Target, a putative nuclease from a predicted bacterial toxin-antitoxin system: MKFLIDECLSPDLVLVAQQVGHEAHHLVRIGKAGWKDWNVLRYVADGDFVLVTNNASDFRRLYAVQPLHAGLVIIIPNVGRVVQRQLFKAALDQLAELGEPVNQVLEIDLVGDEVTIGVYDLPVET

Starting binder, a nanobody (VHH) of 124 residues: EVQLVESGGGLVQPGGSLRLSCAASGFTFSDSDMSWVRQAPGKGLEWIGRIYDLGLTNYNPSLKSLVTISRDNSKNTLYLQMNSLRAEDTATYYCAKDKGGGGPLSSPEAYDYWGQGTTVTVSS

Folding the sequences together gives this model.
């Protein structure tokens, strides 16, 4: 899979993805720091990237109106880079189970010391 | 040489508790993600839960209320605490080292190394 790591998340997540054989880029490392959300969405769509972000509310809204997308991973808690790495590892473990998350969202959260993962369709099929 | 040696299995009454241990050697335990997996007689593998290198945990939702996974990196030891045991919890319990992103959790391909297992029998 191909991942794009949002600027609010650590660049270390690129290495986490690469260690298990995925392609990954960080917005800052590719010179796209400060992009508005719609620019990020267009770039993700053009390259078939799975977006990895901490910004749940904005991207849930944007992805709700995208009829086709390669997938969205949301790291819910505001945590340091070391904990972000573990949460992203858990996301990658779930993706190994699911396969490519076309039109799906993975939300990764913490309850105490426990990682929780929610998976759902977006847009909602009706 | 990588070794994972489970211990603490045995016979326990329904409603009882048991703590399993896994002694690890031959790799850097503190850098490794670890899992407990069980196999009931005549059944497939069932993933119990995982503990990541820094101590965060992820559990099989159907077992979450029964189990707690912990680690002691100073002793290279992984633990499984089981409470309120039932006859259906009778199984061989394995300690396993995760590959990380290496496949479905109930698949042998998700793990680099396995212990030989310790048997838990829940019976009165």
């Amino acid at each position: 899979m191909k991942f794009l790591i949002d600027e609010c998340l650590s660049p270390d997540l690129v290495l986490v993805a690469q260690q298990v054989g995925h392609e990954a880029h960080h917005l800052v490392r590719i010179g796209k720091a400060g992009w508005k959300d719609w620019n990020v969405l267009r770039y993700v769509a053009d390259g078939d990237f799975v977006l990895v972000t901490n910004n749940a509310s904005d991207f849930r809204r944007l992805y709700a109106v995208q009829p086709l997308h390669a997938g969205l991973v949301i790291i819910i808690p505001n945590v340091g880079r070391v904990v972000q790495r573990q949460l992203f590892k858990a996301a990658l473990d779930q993706l190994a189970e699911l396969g490519e998350p076309v039109n799906q969202v993975l939300e990764i959260d913490l309850v105490g010391d426990e990682v929780t993962i929610g998976v759902y369709d977006l847009p909602v099929e009706t | 040489e990588v070794q994972l040696v489970e211990s603490g299995g045995g016979l326990v009454q329904p409603g009882g508790s048991l703590r399993l241990s896994c002694a690890a050697s031959g790799f850097t335990f503190s850098d490794s993600d670890m899992s407990w997996v069980r196999q009931a007689p005549g059944k497939g593998l069932e993933w119990i839960g995982r503990i990541y290198d820094l101590g965060l945990t992820n559990y099989n939702p159907s077992l979450k209320s029964l189990v707690t996974i912990s680690r002691d990196n100073s002793k290279n030891t992984l633990y499984l605490q089981m409470n309120s045991l039932r006859a259906e919890d009778t199984a061989t319990y394995y300690c396993a080292k995760d590959k990380g992103g290496g496949g479905p959790l109930s698949s042998p391909e998700a793990y680099d190394y396995w212990g030989q297992g310790t048997t838990v029998t829940v019976s009165s």

Residues are numbered sequentially along each chain, not by an antibody scheme. The site combines a helical surface of the target, including Gln86, Lys89, Asp93 and Glu97, with a neighbouring strand around Val115. The binder meets it mostly through CDR2, with additions from CDR1, CDR3 and the framework. All structures and outcomes here are computed, and none has been tested by experiment.

Each step makes one substitution in the reference, the best design so far, which is initially the starting binder.

## Step 1: Y52S

The binder's Tyr52, in CDR2, lies against target Gln86, Lys89 and Ala90 and hydrogen-bonds to Asp93. If the binder carried Y52S, would its predicted binding get stronger?

Result: No, predicted binding stays about the same, and the reference keeps tyrosine. Serine gives up the ring's contacts but hydrogen-bonds to target Gln86, while binder Leu54 leaves target Val82. The new bond may offset the losses.

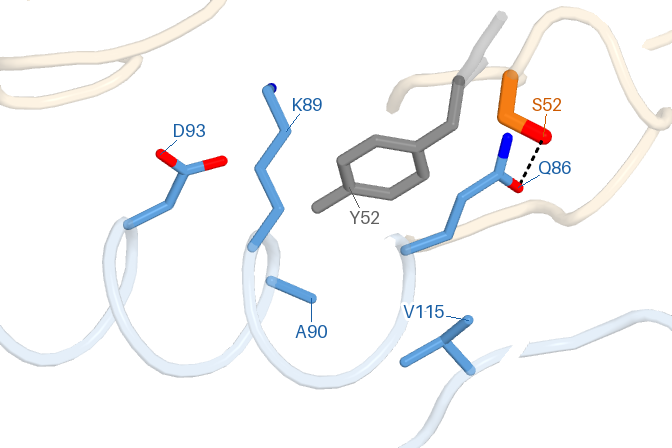
Y52S, with the old side chain in gray, the new one in orange, and target Gln86, Lys89, Ala90 and Asp93 in blue. In every panel, a dashed line is a polar contact in that particular model; the text follows the consensus of the predictions, so the two can differ.

## Step 2: G103R

Gly103, in the binder's CDR3, only grazes target Ala96. Is the effect of G103R on predicted affinity positive, negative, or null?

Result: Positive, and Arg103 enters the reference. Arginine also just grazes Ala96, while binder Asn58 gains a hydrogen bond to the backbone of target Val115. The local contacts do not explain the gain, though replacing a flexible glycine might steady the loop.

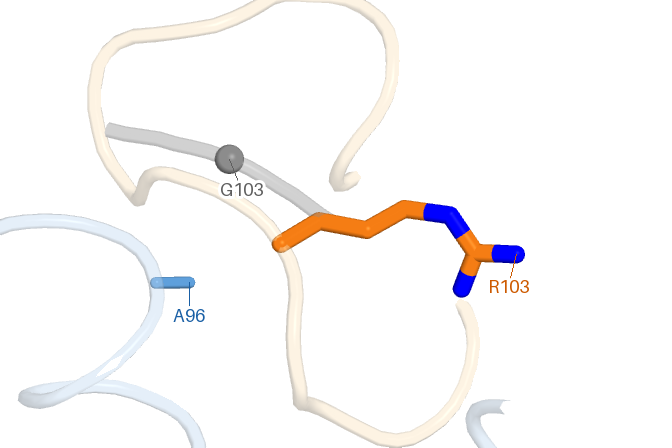
G103R beside target Ala96.

## Step 3: P104Y

The next CDR3 residue, Pro104, lightly brushes target Ala96 and Glu97. Does P104Y impair modelled binding?

Result: Yes, modelled binding is impaired, so proline stays. Tyrosine does rest against target Glu97, but that added contact brings no net benefit. Its bulky ring may be awkward to accommodate in this part of the loop.

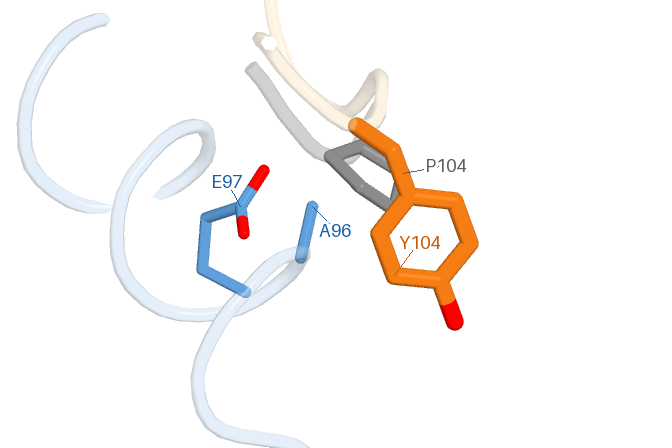
P104Y with target Ala96 and Glu97.

## Step 4: L56K

In CDR2, binder Leu56 nestles among target Gln86, Leu110, Asp113 and Val115. Is L56K predicted to give the target a stronger partner than the reference?

Result: No, a far weaker one is predicted, with no reliable placement on the target. Leucine is retained. Lysine probably pays heavily for bringing a charge against the hydrophobic side chains of target Leu110 and Val115, even with an aspartate nearby.

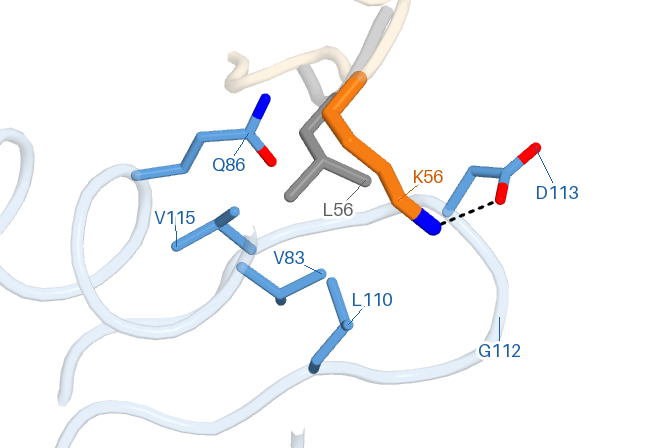
L56K among target Gln86, Leu110, Asp113 and Val115.

## Step 5: G102Y

The backbone of binder Gly102, in CDR3, hydrogen-bonds to target Asp93. With G102Y, would computed binding get stronger?

Result: No, it is predicted to weaken instead, and glycine remains. Tyrosine reaches target Met1, His22 and Ala96, but the bond to Asp93 disappears, as does the one from binder Asn58 to target Val115. Glycine may allow a backbone shape worth more than the new packing.

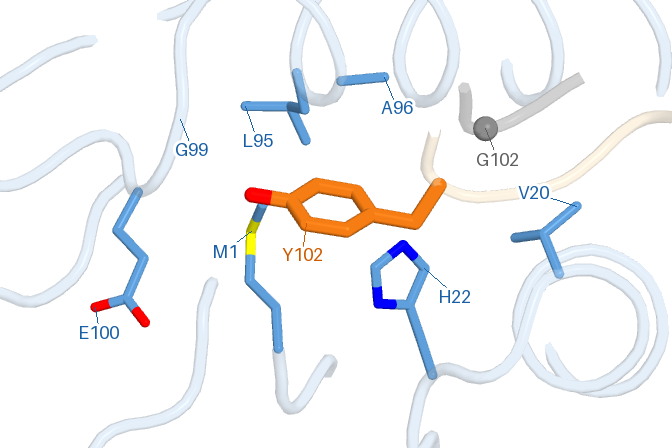
G102Y near target Met1, His22 and Ala96.

## Step 6: D53T

Binder Asp53, in CDR2, forms a hydrogen bond with target Gln86. Is the effect of D53T on modelled affinity positive, negative, or null?

Result: Positive, so Thr53 is carried forward. Threonine still bonds to Gln86, although binder Leu56, Asn58 and Leu105 lose interactions with target Gln86, Val115 and Glu97, respectively. The contacts alone do not explain the improvement. Perhaps a neutral hydroxyl supplies the bond while shedding water more easily than a carboxylate.

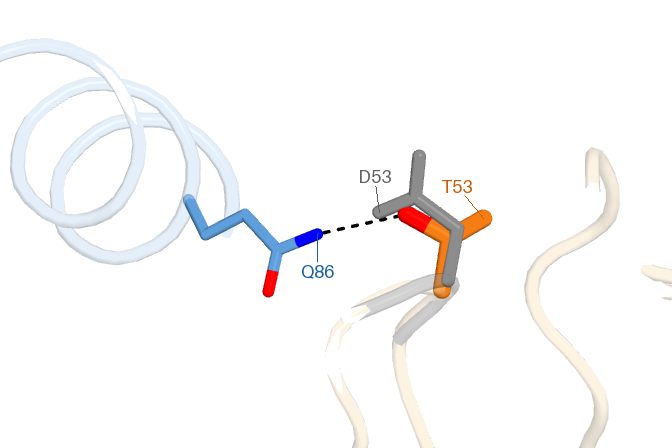
D53T next to target Gln86.

## Step 7: R50G

Arg50, in the binder's CDR2, makes a salt bridge with target Asp93. Does R50G impair predicted binding?

Result: Yes, predicted binding is severely impaired, and no trustworthy complex emerges. The reference keeps arginine. Glycine removes both the positive charge and the reach of the side chain, which suggests that pairing with Asp93 helps anchor the binder.

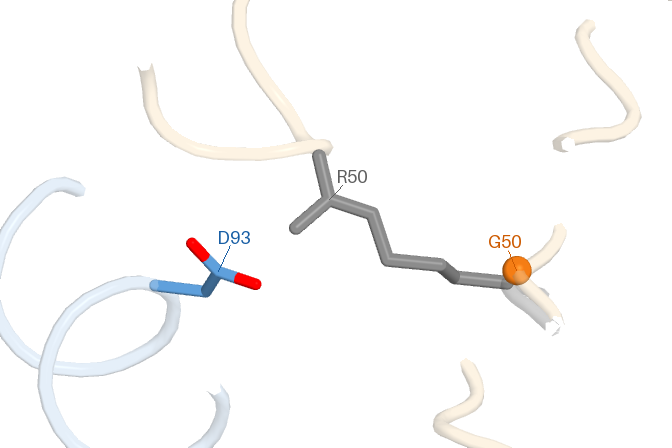
R50G opposite target Asp93.

## Step 8: N58Y

Binder Asn58, in CDR2, now makes only glancing contact with target Val115 and Ile117. Is N58Y expected to give the target a stronger partner than the reference?

Result: Yes, a stronger partner is expected, and it becomes the reference. Tyr58 packs against both residues and hydrogen-bonds to target Gln94. Elsewhere, binder Arg50 gains packing with target Asp93, and binder Lys64 loses packing with target Glu114. Tyrosine seems suited to spanning the site, offering a ring to the hydrophobic strand residues and a hydroxyl to the helix.

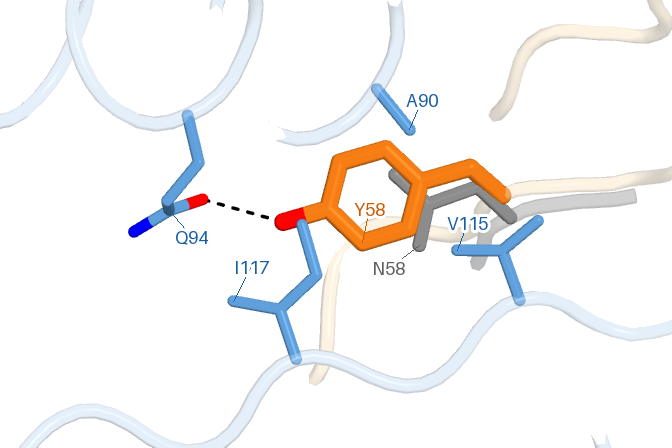
N58Y with target Gln94, Val115 and Ile117.

## Step 9: R103L

Back in CDR3, binder Arg103 still only skims target Ala96. If the binder carried R103L, would its modelled binding get stronger?

Result: No, modelled binding stays about the same, and arginine is kept. Leucine makes equally faint contact with Ala96. The earlier gain at this position therefore probably owes more to replacing glycine than to adding a positive charge.

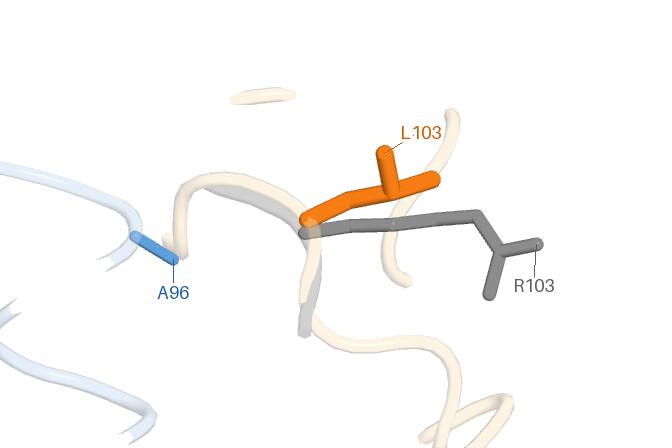
R103L beside target Ala96.

## Step 10: D33I

In CDR1, binder Asp33 forms a salt bridge with target Lys89. Is the effect of D33I on computed affinity positive, negative, or null?

Result: Strongly negative. The prediction no longer settles on a convincing bound arrangement, and aspartate stays. Isoleucine can neither balance the lysine's charge nor accept a hydrogen bond through its side chain, so the lost bridge is the likely cause.

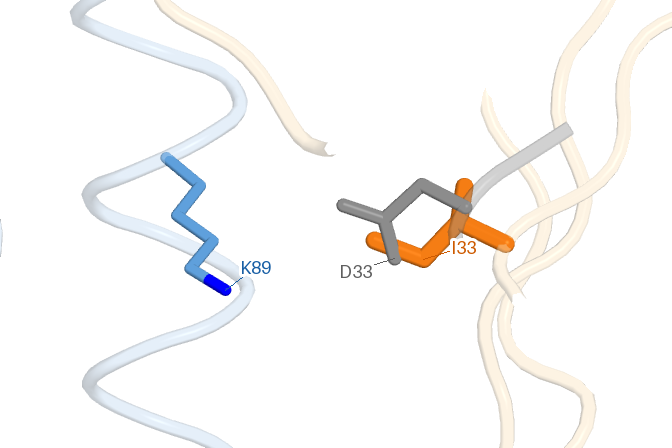
D33I opposite target Lys89.

## Step 11: Y58P

The binder's Tyr58 links target Gln94 on the helix with Val115 and Ile117 on the strand. Does Y58P impair predicted binding?

Result: Yes, predicted binding is greatly impaired, and tyrosine is retained. Of those partners, proline keeps only Val115. Binder Tyr52 and Thr57 gain hydrogen bonds to the target backbone, but binder Arg50 and Leu56 lose packing with target Asp93 and Val115, respectively. Besides removing the aromatic ring, proline may strain the adjoining backbone, where binder Thr57 pairs with the target strand.

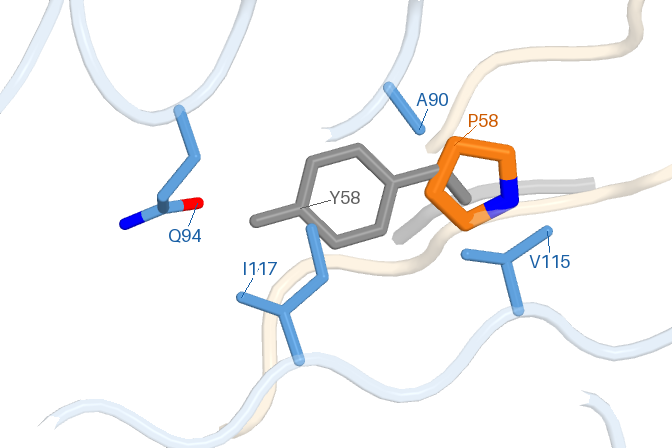
Y58P with target Gln94, Val115 and Ile117.

## Step 12: Y52F

Binder Tyr52 still rests on target Gln86, Lys89 and Ala90 and bonds to Asp93. Phenylalanine is the same side chain without the hydroxyl. Is Y52F predicted to give the target a stronger partner?

Result: No, a weaker one is predicted, leaving the reference unchanged. Phe52 contacts target Gln86 and Ala90 but loses Lys89 and the bond to Asp93. Binder Arg50 also loses packing with Asp93, while binder Lys64 regains it with target Glu114. The hydroxyl appears to matter, which fits the earlier tolerance of serine.

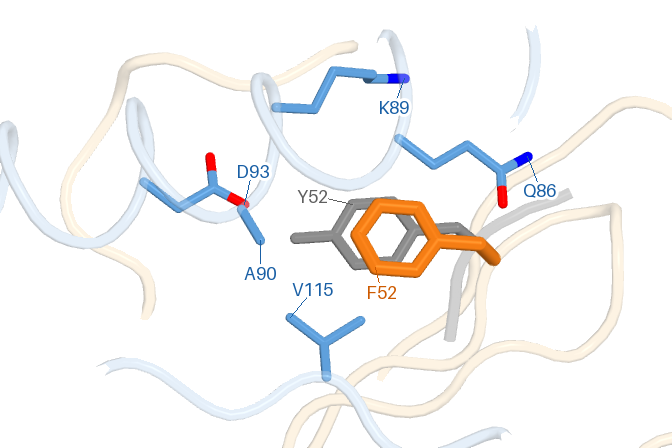
Y52F among target Gln86, Lys89, Ala90 and Asp93.

## Step 13: P104R

Pro104, in the binder's CDR3, remains in marginal contact with target Ala96 and Glu97. Would P104R make computed binding stronger?

Result: No, computed binding is about the same, so proline stays. Arginine only brushes the same residues and forms no salt bridge with Glu97. Proline is apparently not essential here, and the contacts leave open why arginine is tolerated when tyrosine is not.

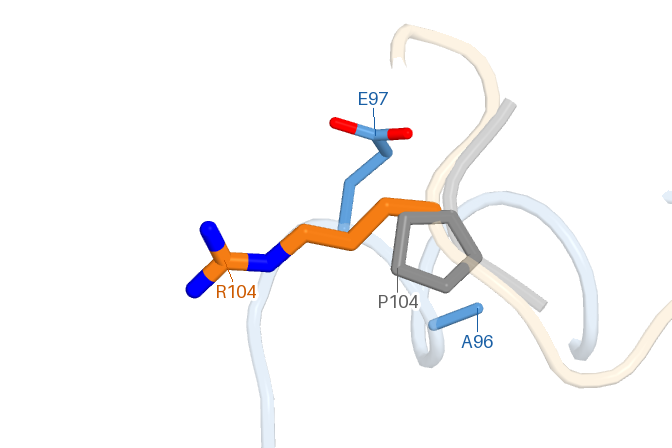
P104R with target Ala96 and Glu97.

## Step 14: Y52V

Y52V puts a short, branched side chain in place of binder Tyr52, which touches target Gln86, Lys89, Ala90 and Asp93. Is its effect on predicted affinity positive, negative, or null?

Result: Negative by a wide margin, and tyrosine remains. Valine scarcely reaches target Gln86. Binder Thr53 loses its bond to that residue, binder Tyr58 switches from target Gln94 to Asp93, and binder Arg50 loses packing with Asp93. Small size alone cannot explain this, given serine. More likely, valine suffers from having neither a hydroxyl nor a ring, and it unsettles its neighbours.

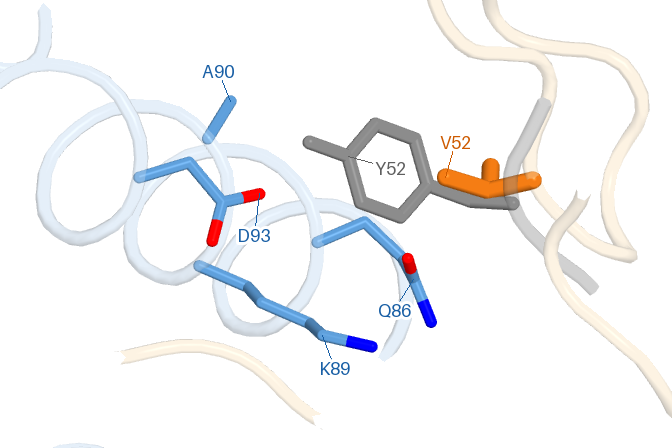
Y52V among target Gln86, Lys89, Ala90 and Asp93.

## Step 15: L105Y

In CDR3, binder Leu105 lies against target Asp93 and Glu97, and its backbone hydrogen-bonds to Glu97. Does L105Y impair modelled binding?

Result: No, it improves modelled binding, and Tyr105 joins the reference. Tyrosine preserves those contacts and adds a hydrogen bond to target Gln94, although binder Arg50 loses packing with target Asp93. This polar stretch of helix plausibly prefers a side chain that can hydrogen-bond as well as pack.

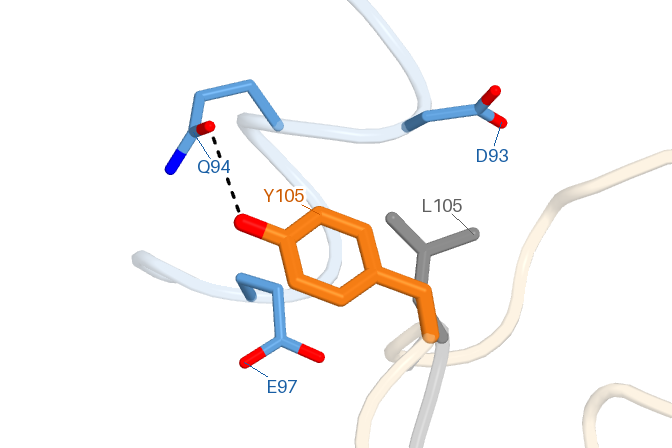
L105Y with target Asp93, Gln94 and Glu97.

## Step 16: Y52H

In the current reference, binder Tyr52 sits against target Lys89 and Ala90 and hydrogen-bonds to Asp93. Is Y52H expected to give the target a stronger partner?

Result: No, a much weaker one is expected, and its position on the target is uncertain. Tyrosine is kept. Histidine is aromatic and polar, but it may be too short to reach Asp93 and too bulky to mimic serine. Without a dependable structure, that remains a guess.

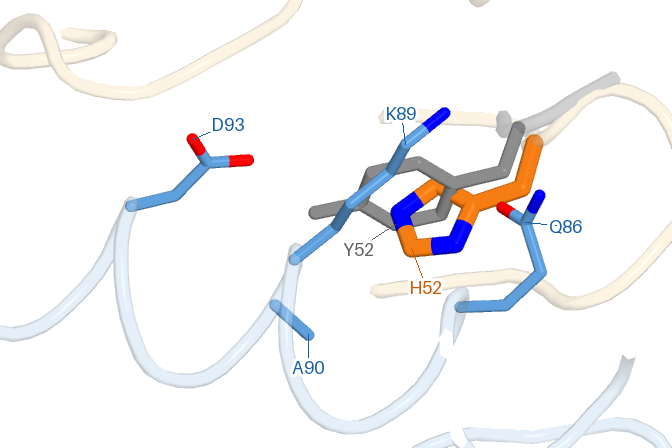
Y52H among target Gln86, Lys89, Ala90 and Asp93.

## The resulting design

The best design overall carries D53T, N58Y, G103R and L105Y. It is predicted to bind far better than the starting binder, and its interface is modelled with confidence.

Final sequence: EVQLVESGGGLVQPGGSLRLSCAASGFTFSDSDMSWVRQAPGKGLEWIGRIYTLGLTYYNPSLKSLVTISRDNSKNTLYLQMNSLRAEDTATYYCAKDKGGGRPYSSPEAYDYWGQGTTVTVSS

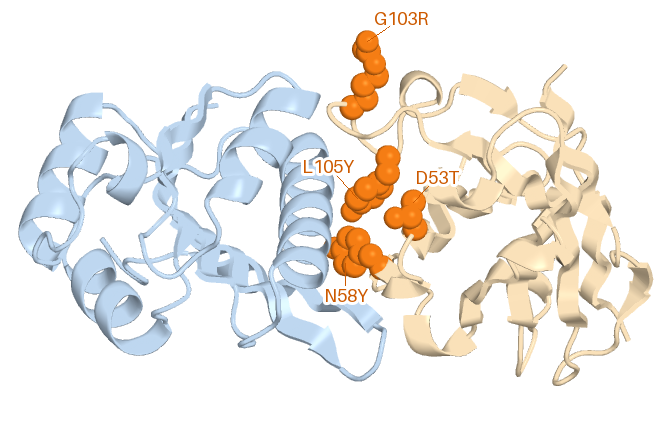
The whole final complex, with the target in pale blue, the binder in pale orange, and the side chains that differ from the start as orange spheres.

## What the target wants

The predictions favor matching charges along the helix, with binder Asp33 facing target Lys89 and binder Arg50 facing target Asp93. Beside the strand they favor a hydrophobic residue such as binder Leu56 against target Leu110 and Val115. Binder Thr57 pairs its backbone with target Asp113 and Val115, and binder Lys64 forms a salt bridge with target Glu114, though neither position is varied here.

Hydroxyl groups are a recurring preference. The predictions favor tyrosine at binder positions 58 and 105, where each packs and bonds to target Gln94, and neutral threonine at 53, facing target Gln86. At binder position 52, tyrosine is unsurpassed, and only serine matches it, in the starting background. In CDR3, position 103 accepts arginine or leucine, and 104 accepts proline or arginine.

The changes to avoid in the binder, by these predictions, are removing the charges at 33 or 50, placing lysine at 56 or proline at 58, dropping the hydroxyl at 52, and adding tyrosine at 102 or 104, where new packing comes with weaker predicted binding.